# Mutating a minibinder against methylated-DNA--protein-cysteine methyltransferase

The target is methylated-DNA--protein-cysteine methyltransferase from Lactobacillales.

Target sequence: MKLTVPFGSIWLNADDEGLTRVSFFEIENHQTNRFTEQAADELTDYFAGKRTHFTIPLSIHSGTVFQQNVWAALYQIPYGETRSYLDIAQAVNSPKAVRAIGQANSKNPLPIIIPCHRVIGKNGKLTGYLGSSEQDGLSIKKFLLHIENVPVNDD

Starting binder sequence: QSNYTKSERLKIRFILNWLKNLVEEGIELKDKEFVKRVMEEAKKDPELQKSLQELEDAIKAAQ

Modelled complex:
């Protein structure tokens, strides 16, 4: 399912158990079902500032055990709050794994819904978003944080 | 002169483009109060006038 969003388009995919992927690039062989429709509705309300919590069931079948633990920790970050990479490393009992947290964030199968954009660098600096280019990645991350009323360092 | 920071301007520009693209795709803008508020916010910043005009033109062309 393709969804028109404030920064362009995203593609949603799901299985019979829940949402499997949110992509900033077109997904081949994607399915449109009840879960993609629910995700589209919830994301639309989120972008309009009407929703702070997602209820769409998630169906995650990818990533290492470590990466899945990281994504679970990200999912716990409340709307309008941020965490450092060290905070997440500590949450998954791997305080020396800060670089691996960044790698796990870049491989997040469900960006926005699993809020990797809520992880920021020391002193509020934005260091990247899903391995994206300077213009697209940081602009999207700034937008998401601003929707949530998080102060953004414009440096 | 502009009353918005770079981040505030970026947010409003993204929302204006979103609403324009929805109108150009033939999707009805159901939340009239939200649309009105976004357009009023955009009027406050000279750098948003191009994006605001593009949305107004798209709405006019859809009717």
């Amino acid at each position: 399912m393709k969804l028109t969003v404030p920064f362009g388009s995203i593609w949603l995919n799901a299985d019979d158990e829940g949402l499997t992927r949110v992509s900033f690039f077109e997904i081949e062989n994607h399915q449109t079902n009840r879960f993609t429709e629910q995700a589209a509705d919830e994301l639309t309300d989120y972008f309009a500032g009407k929703r702070t919590h997602f209820t769409i069931p998630l169906s995650i079948h990818s990533g290492t055990v470590f990466q899945q633990n990281v994504w679970a920790a990200l999912y716990q970050i409340p709307y309008g709050e941020t965490r450092s990479y060290l905070d997440i490393a500590q949450a998954v009992n791997s305080p020396k794994a800060v670089r691996a947290i960044g790698q796990a964030n870049s491989k997040n199968p469900l960006p926005i819904i699993i809020p990797c954009h809520r992880v920021i660098g020391k002193n509020g600096k934005l260091t990247g978003y899903l391995g994206s280019s300077e213009q697209d990645g940081l602009s999207i991350k700034k937008f998401l944080l601003h929707i949530e009323n998080v102060p953004v360092n414009d440096d | 002169q502009s009353n918005y920071t770079k981040s505030e301007r970026l947010k409003i520009r993204f929302i204006l483009n979103w609403l324009k693209n929805l109108v150009e795709e033939g999707i009805e803008l159901k939340d009239k109060e939200f649309v009105k508020r976004v357009m009023e916010e955009a009027k406050k910043d000279p750098e948003l006038q191009k994006s605001l005009q593009e949305l107004e033109d798209a709405i006019k062309a859809a009717q």

Every structure and every change in binding described here comes from computation, not from measurement.

## The start of the first helix

When introduced into this binder, E8K is predicted to impair binding to the target severely. E8, on the binder's first helix, rests against target H146, whereas the lysine variant cannot be placed reliably on the target. Reversing the charge may be the cause, and the starting design remains the parent sequence.

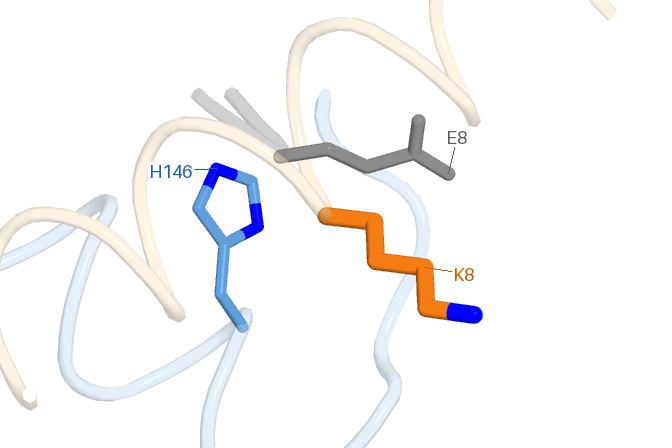
E8K beside target H146, with the old side chain in gray, the new one in orange and the target in blue. In every panel, a dashed line is a polar contact in that particular model; the text counts only contacts that most of the models share.

Introducing T5Y into the binder lowers its predicted affinity. T5, in a binder loop, only grazes target D154, and tyrosine makes no lasting contact. Binder S7 and L10 gain packing against target H146 and K142, respectively, but S7 loses its hydrogen bond to D154, which may outweigh those gains.

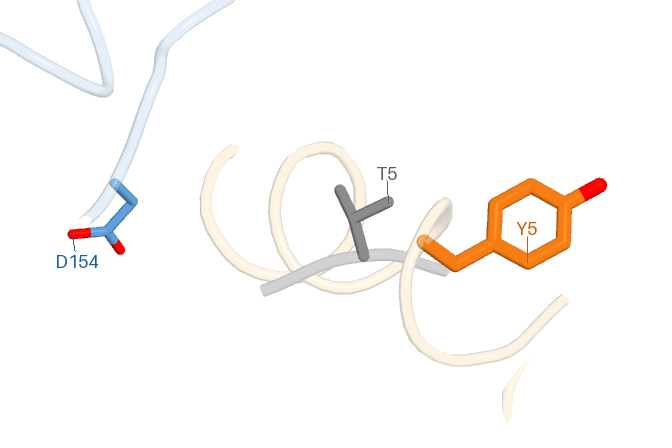
T5Y with target D154.

The L10R form of the binder is predicted to grip the target far less tightly. Binder L10 lies against target S139, and with arginine no dependable bound arrangement emerges. A long, charged side chain probably fits this spot poorly, so leucine stays.

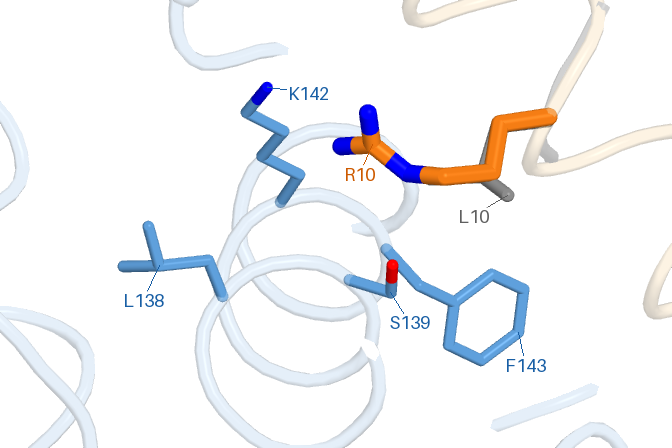
L10R overlaid on the parent's pose, with target L138, S139, K142 and F143.

## Along the first helix and its leading loop

With K11A, this binder is expected to grip the target far better, and the mutation joins the parent sequence. Alanine touches target F143 and H146 just as lysine does, and binder I15 now also reaches target P6. Trimming a long, charged side chain to a methyl group may let the helix settle closer to these rings.

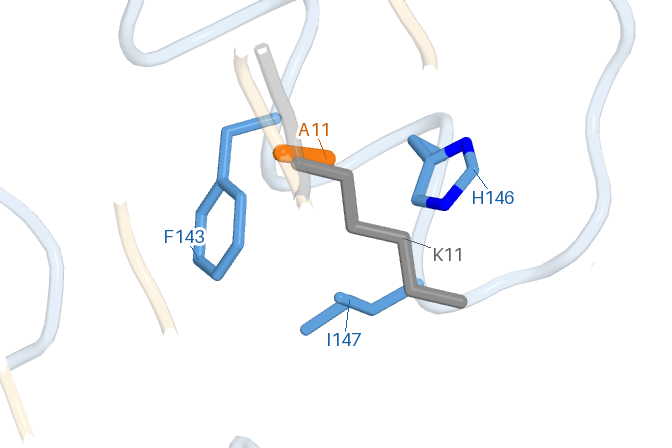
K11A with target F143, H146 and I147.

Swapped into the parent sequence, I15L boosts predicted binding and is carried forward with K11A. Both side chains contact target P6 and F143, so the partners alone do not explain the gain. Leucine branches farther from the backbone and generally suits helices better, either of which could help.

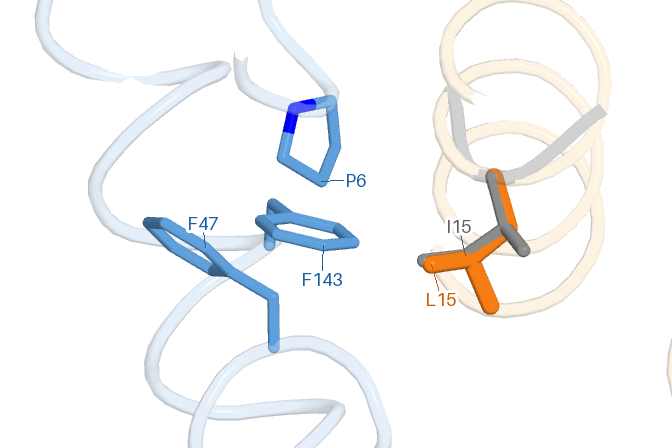
I15L with target P6, F47 and F143.

Introduced into this binder, L22F is a large setback for predicted binding. Binder L22 leans on target T4, but phenylalanine finds no stable partner, and binder E25 loses both its hydrogen bond and its packing with T4. The ring seems too bulky for this edge of the interface.

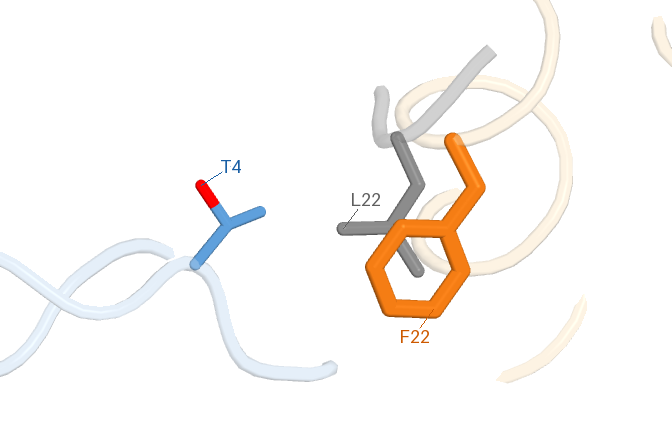
L22F with target T4.

When introduced into this binder, T5S has essentially no effect on computed binding, so threonine stays. In the current parent sequence, T5 forms a hydrogen bond with target D154, and serine does the same. A small side chain with a hydroxyl appears to be enough.

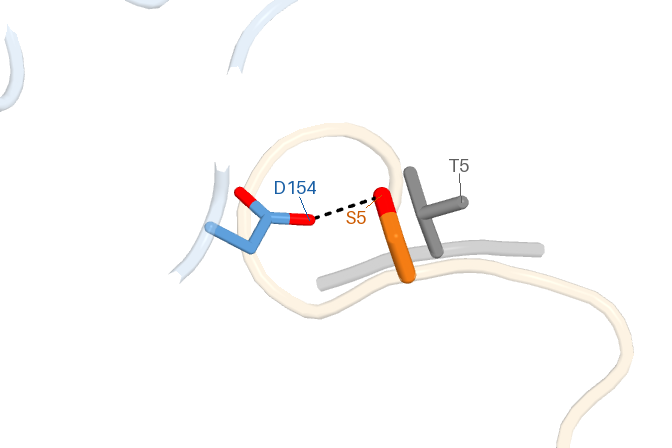
T5S with target D154.

## The binder's phenylalanines and outer glutamates

Introducing F14V into the binder sharply lowers its predicted affinity. Binder F14 spans target P6, F7, S139 and F143, while valine keeps only P6 and F143. Although still hydrophobic, valine is probably too small to cover this largely nonpolar patch.

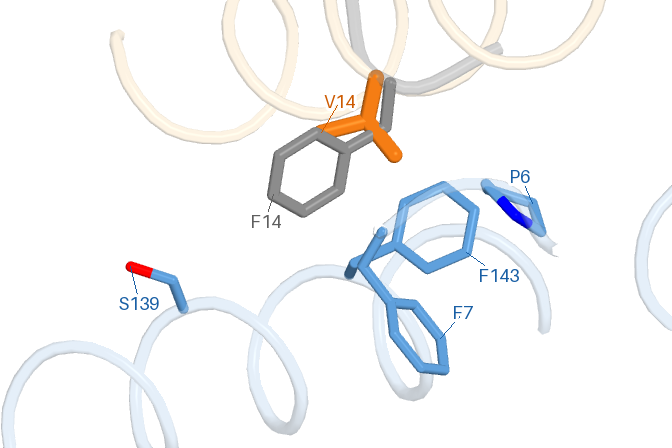
F14V with target P6, F7, S139 and F143.

The F34R form of the binder is modelled as gripping the target much less tightly. F34, on the binder's second helix, sits against target A48, and the arginine variant has no trustworthy placement. An alanine methyl group offers nothing to a charge, which may explain the loss.

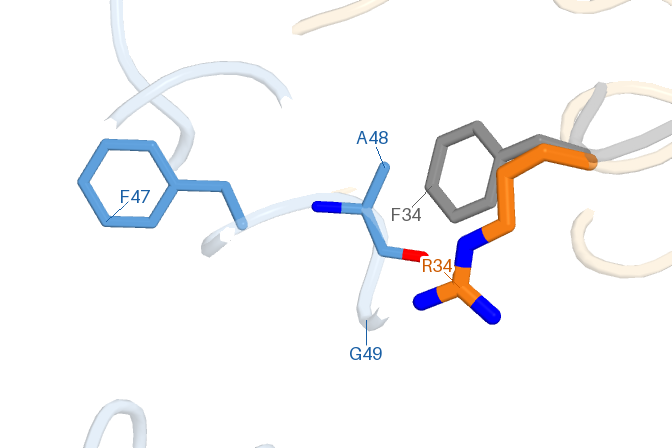
F34R overlaid on the parent's pose, with target F47, A48 and G49.

With E25Q, this binder is predicted to grip the target about the same, and the mutation is not kept. Glutamine preserves the hydrogen bond that glutamate makes to target T4, though the packing there disappears. This suggests that the position does not need a negative charge.

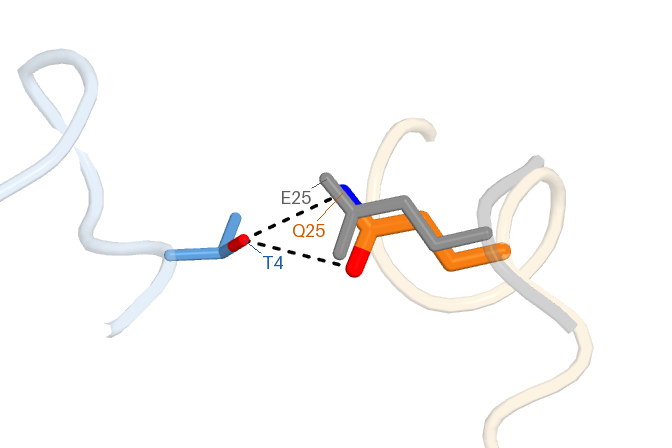
E25Q with target T4.

Swapped into the parent sequence, E41Q boosts computed binding and is kept alongside K11A and I15L. Neither side chain at this position on the binder's second helix makes sustained contact with the target, so contacts do not explain the result. Removing a negative charge might act indirectly, through overall electrostatics or the binder's own fold.

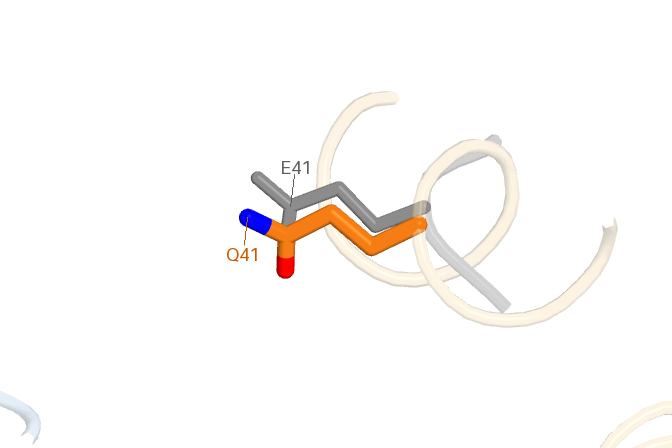
E41Q, with no target residue near enough to be drawn.

## The surface around target F143 and H146

Introduced into this binder now that it carries E41Q, F14V is again a large setback for predicted binding. Phenylalanine still covers target P6, F7, S139 and F143 in the parent, and in this trial the valine variant cannot be positioned with confidence. Both trials point to the ring as an anchor.

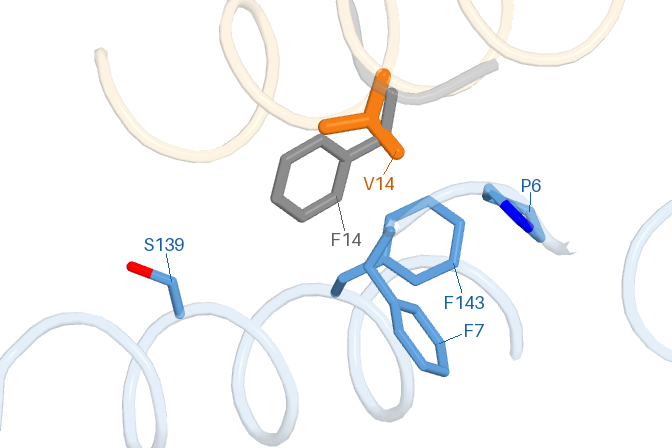
F14V in the E41Q background, with target P6, F7, S139 and F143.

When introduced into this binder, E8N is expected to impair binding. Asparagine retains glutamate's packing against target H146 and even adds a hydrogen bond to it, so the contacts do not account for the decline. Charge may matter more, since a neutral residue here is predicted to cost something and a positive one, in E8K, a great deal.

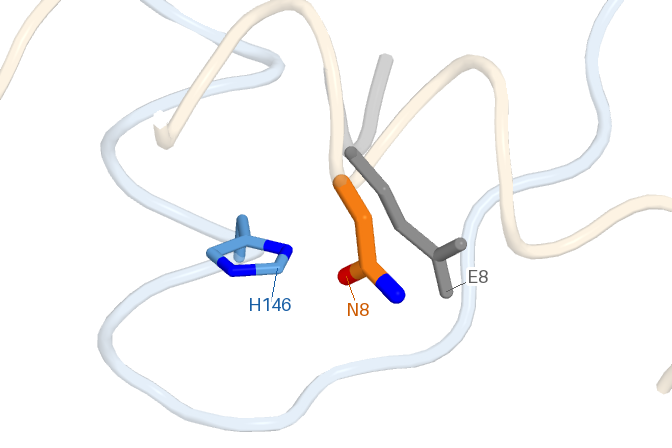
E8N with target H146.

Introducing A11I into the binder greatly lowers its modelled affinity. Isoleucine meets target F143 and H146 as alanine does, but binder E8 loses its contact with H146. Alanine outperforms both charged lysine and hydrophobic isoleucine, which suggests that small size is what counts here.

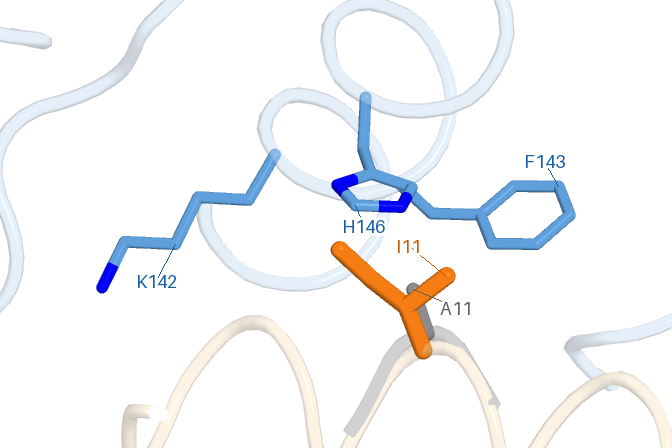
A11I with target K142, F143 and H146.

## The stretch between target T4 and S139

The L22W form of the binder is predicted to grip the target far less tightly. Tryptophan contacts target T44 in place of leucine's partner, T4, and binder E25 also stops packing against T4. As with L22F, a large ring seems to disturb the fit along the target's strand, and the new contact does not compensate.

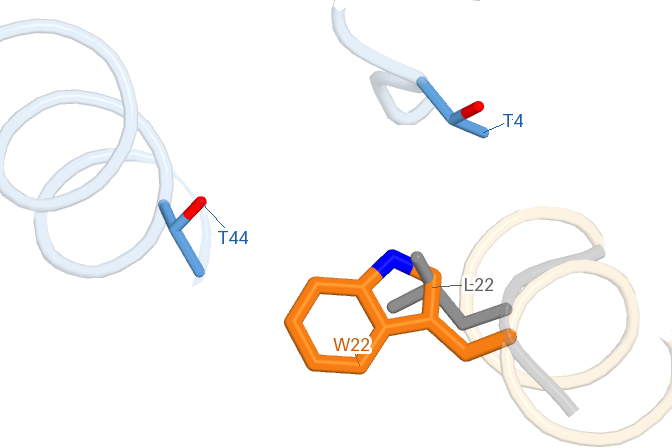
L22W with target T4 and T44.

With L15V, this binder is expected to grip the target worse. Leucine bridges target P6 and F143, while the shorter valine reaches only F143. Valine and isoleucine both branch next to the backbone and both trail leucine, so shape probably matters as well as reach.

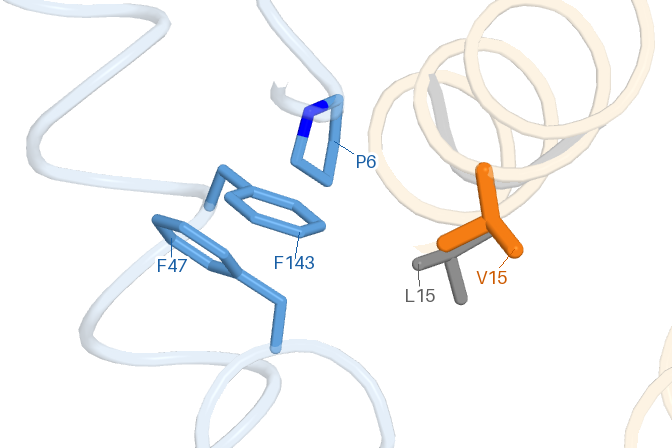
L15V with target P6, F47 and F143.

Swapped into the parent sequence, N21P strongly impairs predicted binding. Binder N21 only brushes target T4, and proline makes no steady contact, but binder L22 and E25 also lose their hold on T4. Proline lacks the backbone hydrogen that a helix needs for bonding, so it likely distorts the segment that presents those neighbors.

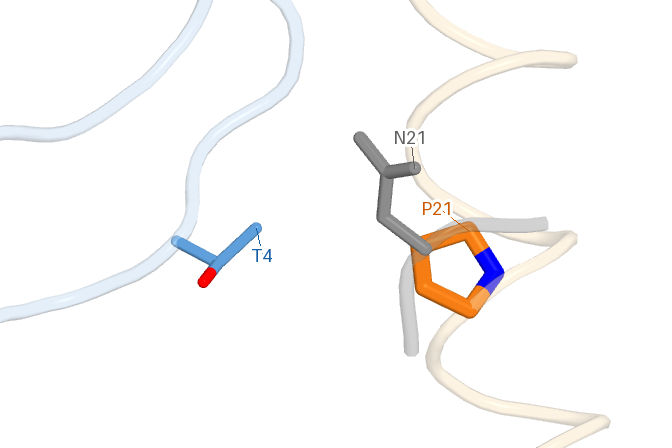
N21P with target T4.

Introduced into this binder, L10F is a major setback for computed binding. Leucine's contact with target S139 disappears, and phenylalanine forms no lasting replacement. Taken with L10R, this suggests that the site accommodates larger side chains poorly, whether charged or aromatic.

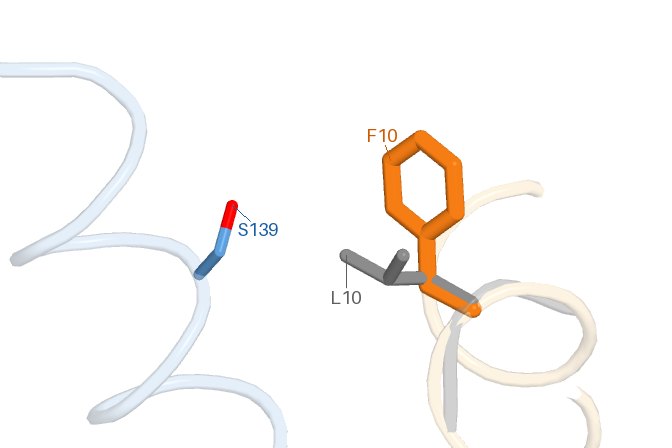
L10F with target S139.

## The whole interface

The best design overall is K11A+I15L+E41Q. It is predicted to bind far better than the starting design, and its interface is modelled with confidence.

Final binder sequence: QSNYTKSERLAIRFLLNWLKNLVEEGIELKDKEFVKRVMEQAKKDPELQKSLQELEDAIKAAQ

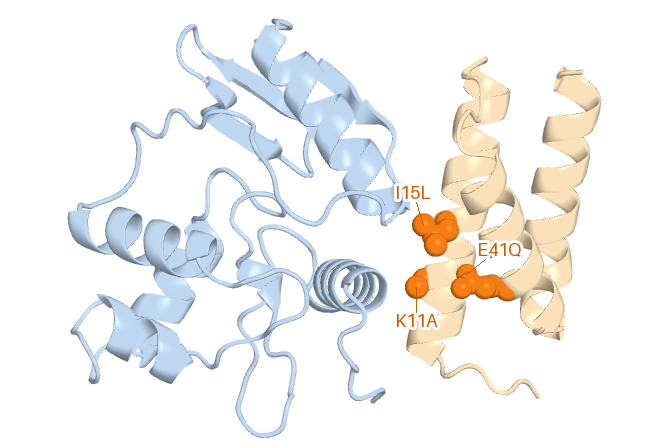
The final complex, with the target in pale blue, the binder in pale orange and the side chains of K11A+I15L+E41Q as orange spheres.

The predictions favor a helix that lays carefully sized nonpolar side chains across target P6, F7, S139, F143 and H146. On the binder, that means leucine at 10 and 15, a small alanine at 11 and the broad ring of phenylalanine at 14. Binder W18 extends this surface over target T4, V5, P6, T44, F47 and A48 and forms a hydrogen bond with the T4 backbone, while binder D31 makes a salt bridge with target K50. No trial tests either of those two binder residues. Binder L22 against target T4 and binder F34 against target A48 complete the nonpolar face.

Around that face, the predictions favor threonine or serine at binder position 5, which joins S7 in bonding to target D154, and glutamate at 8 beside target H146. Either glutamate or glutamine serves at 25 to bond with target T4. Away from the contacts, glutamine is preferred to glutamate at 41.

The changes to avoid on the binder, by these predictions, are added bulk at 5, 10, 11 or 22, shrinking 14 or 15 to valine, losing the acid at 8, a positive charge at 8, 10, 11 or 34, and proline at 21 within the binding helix.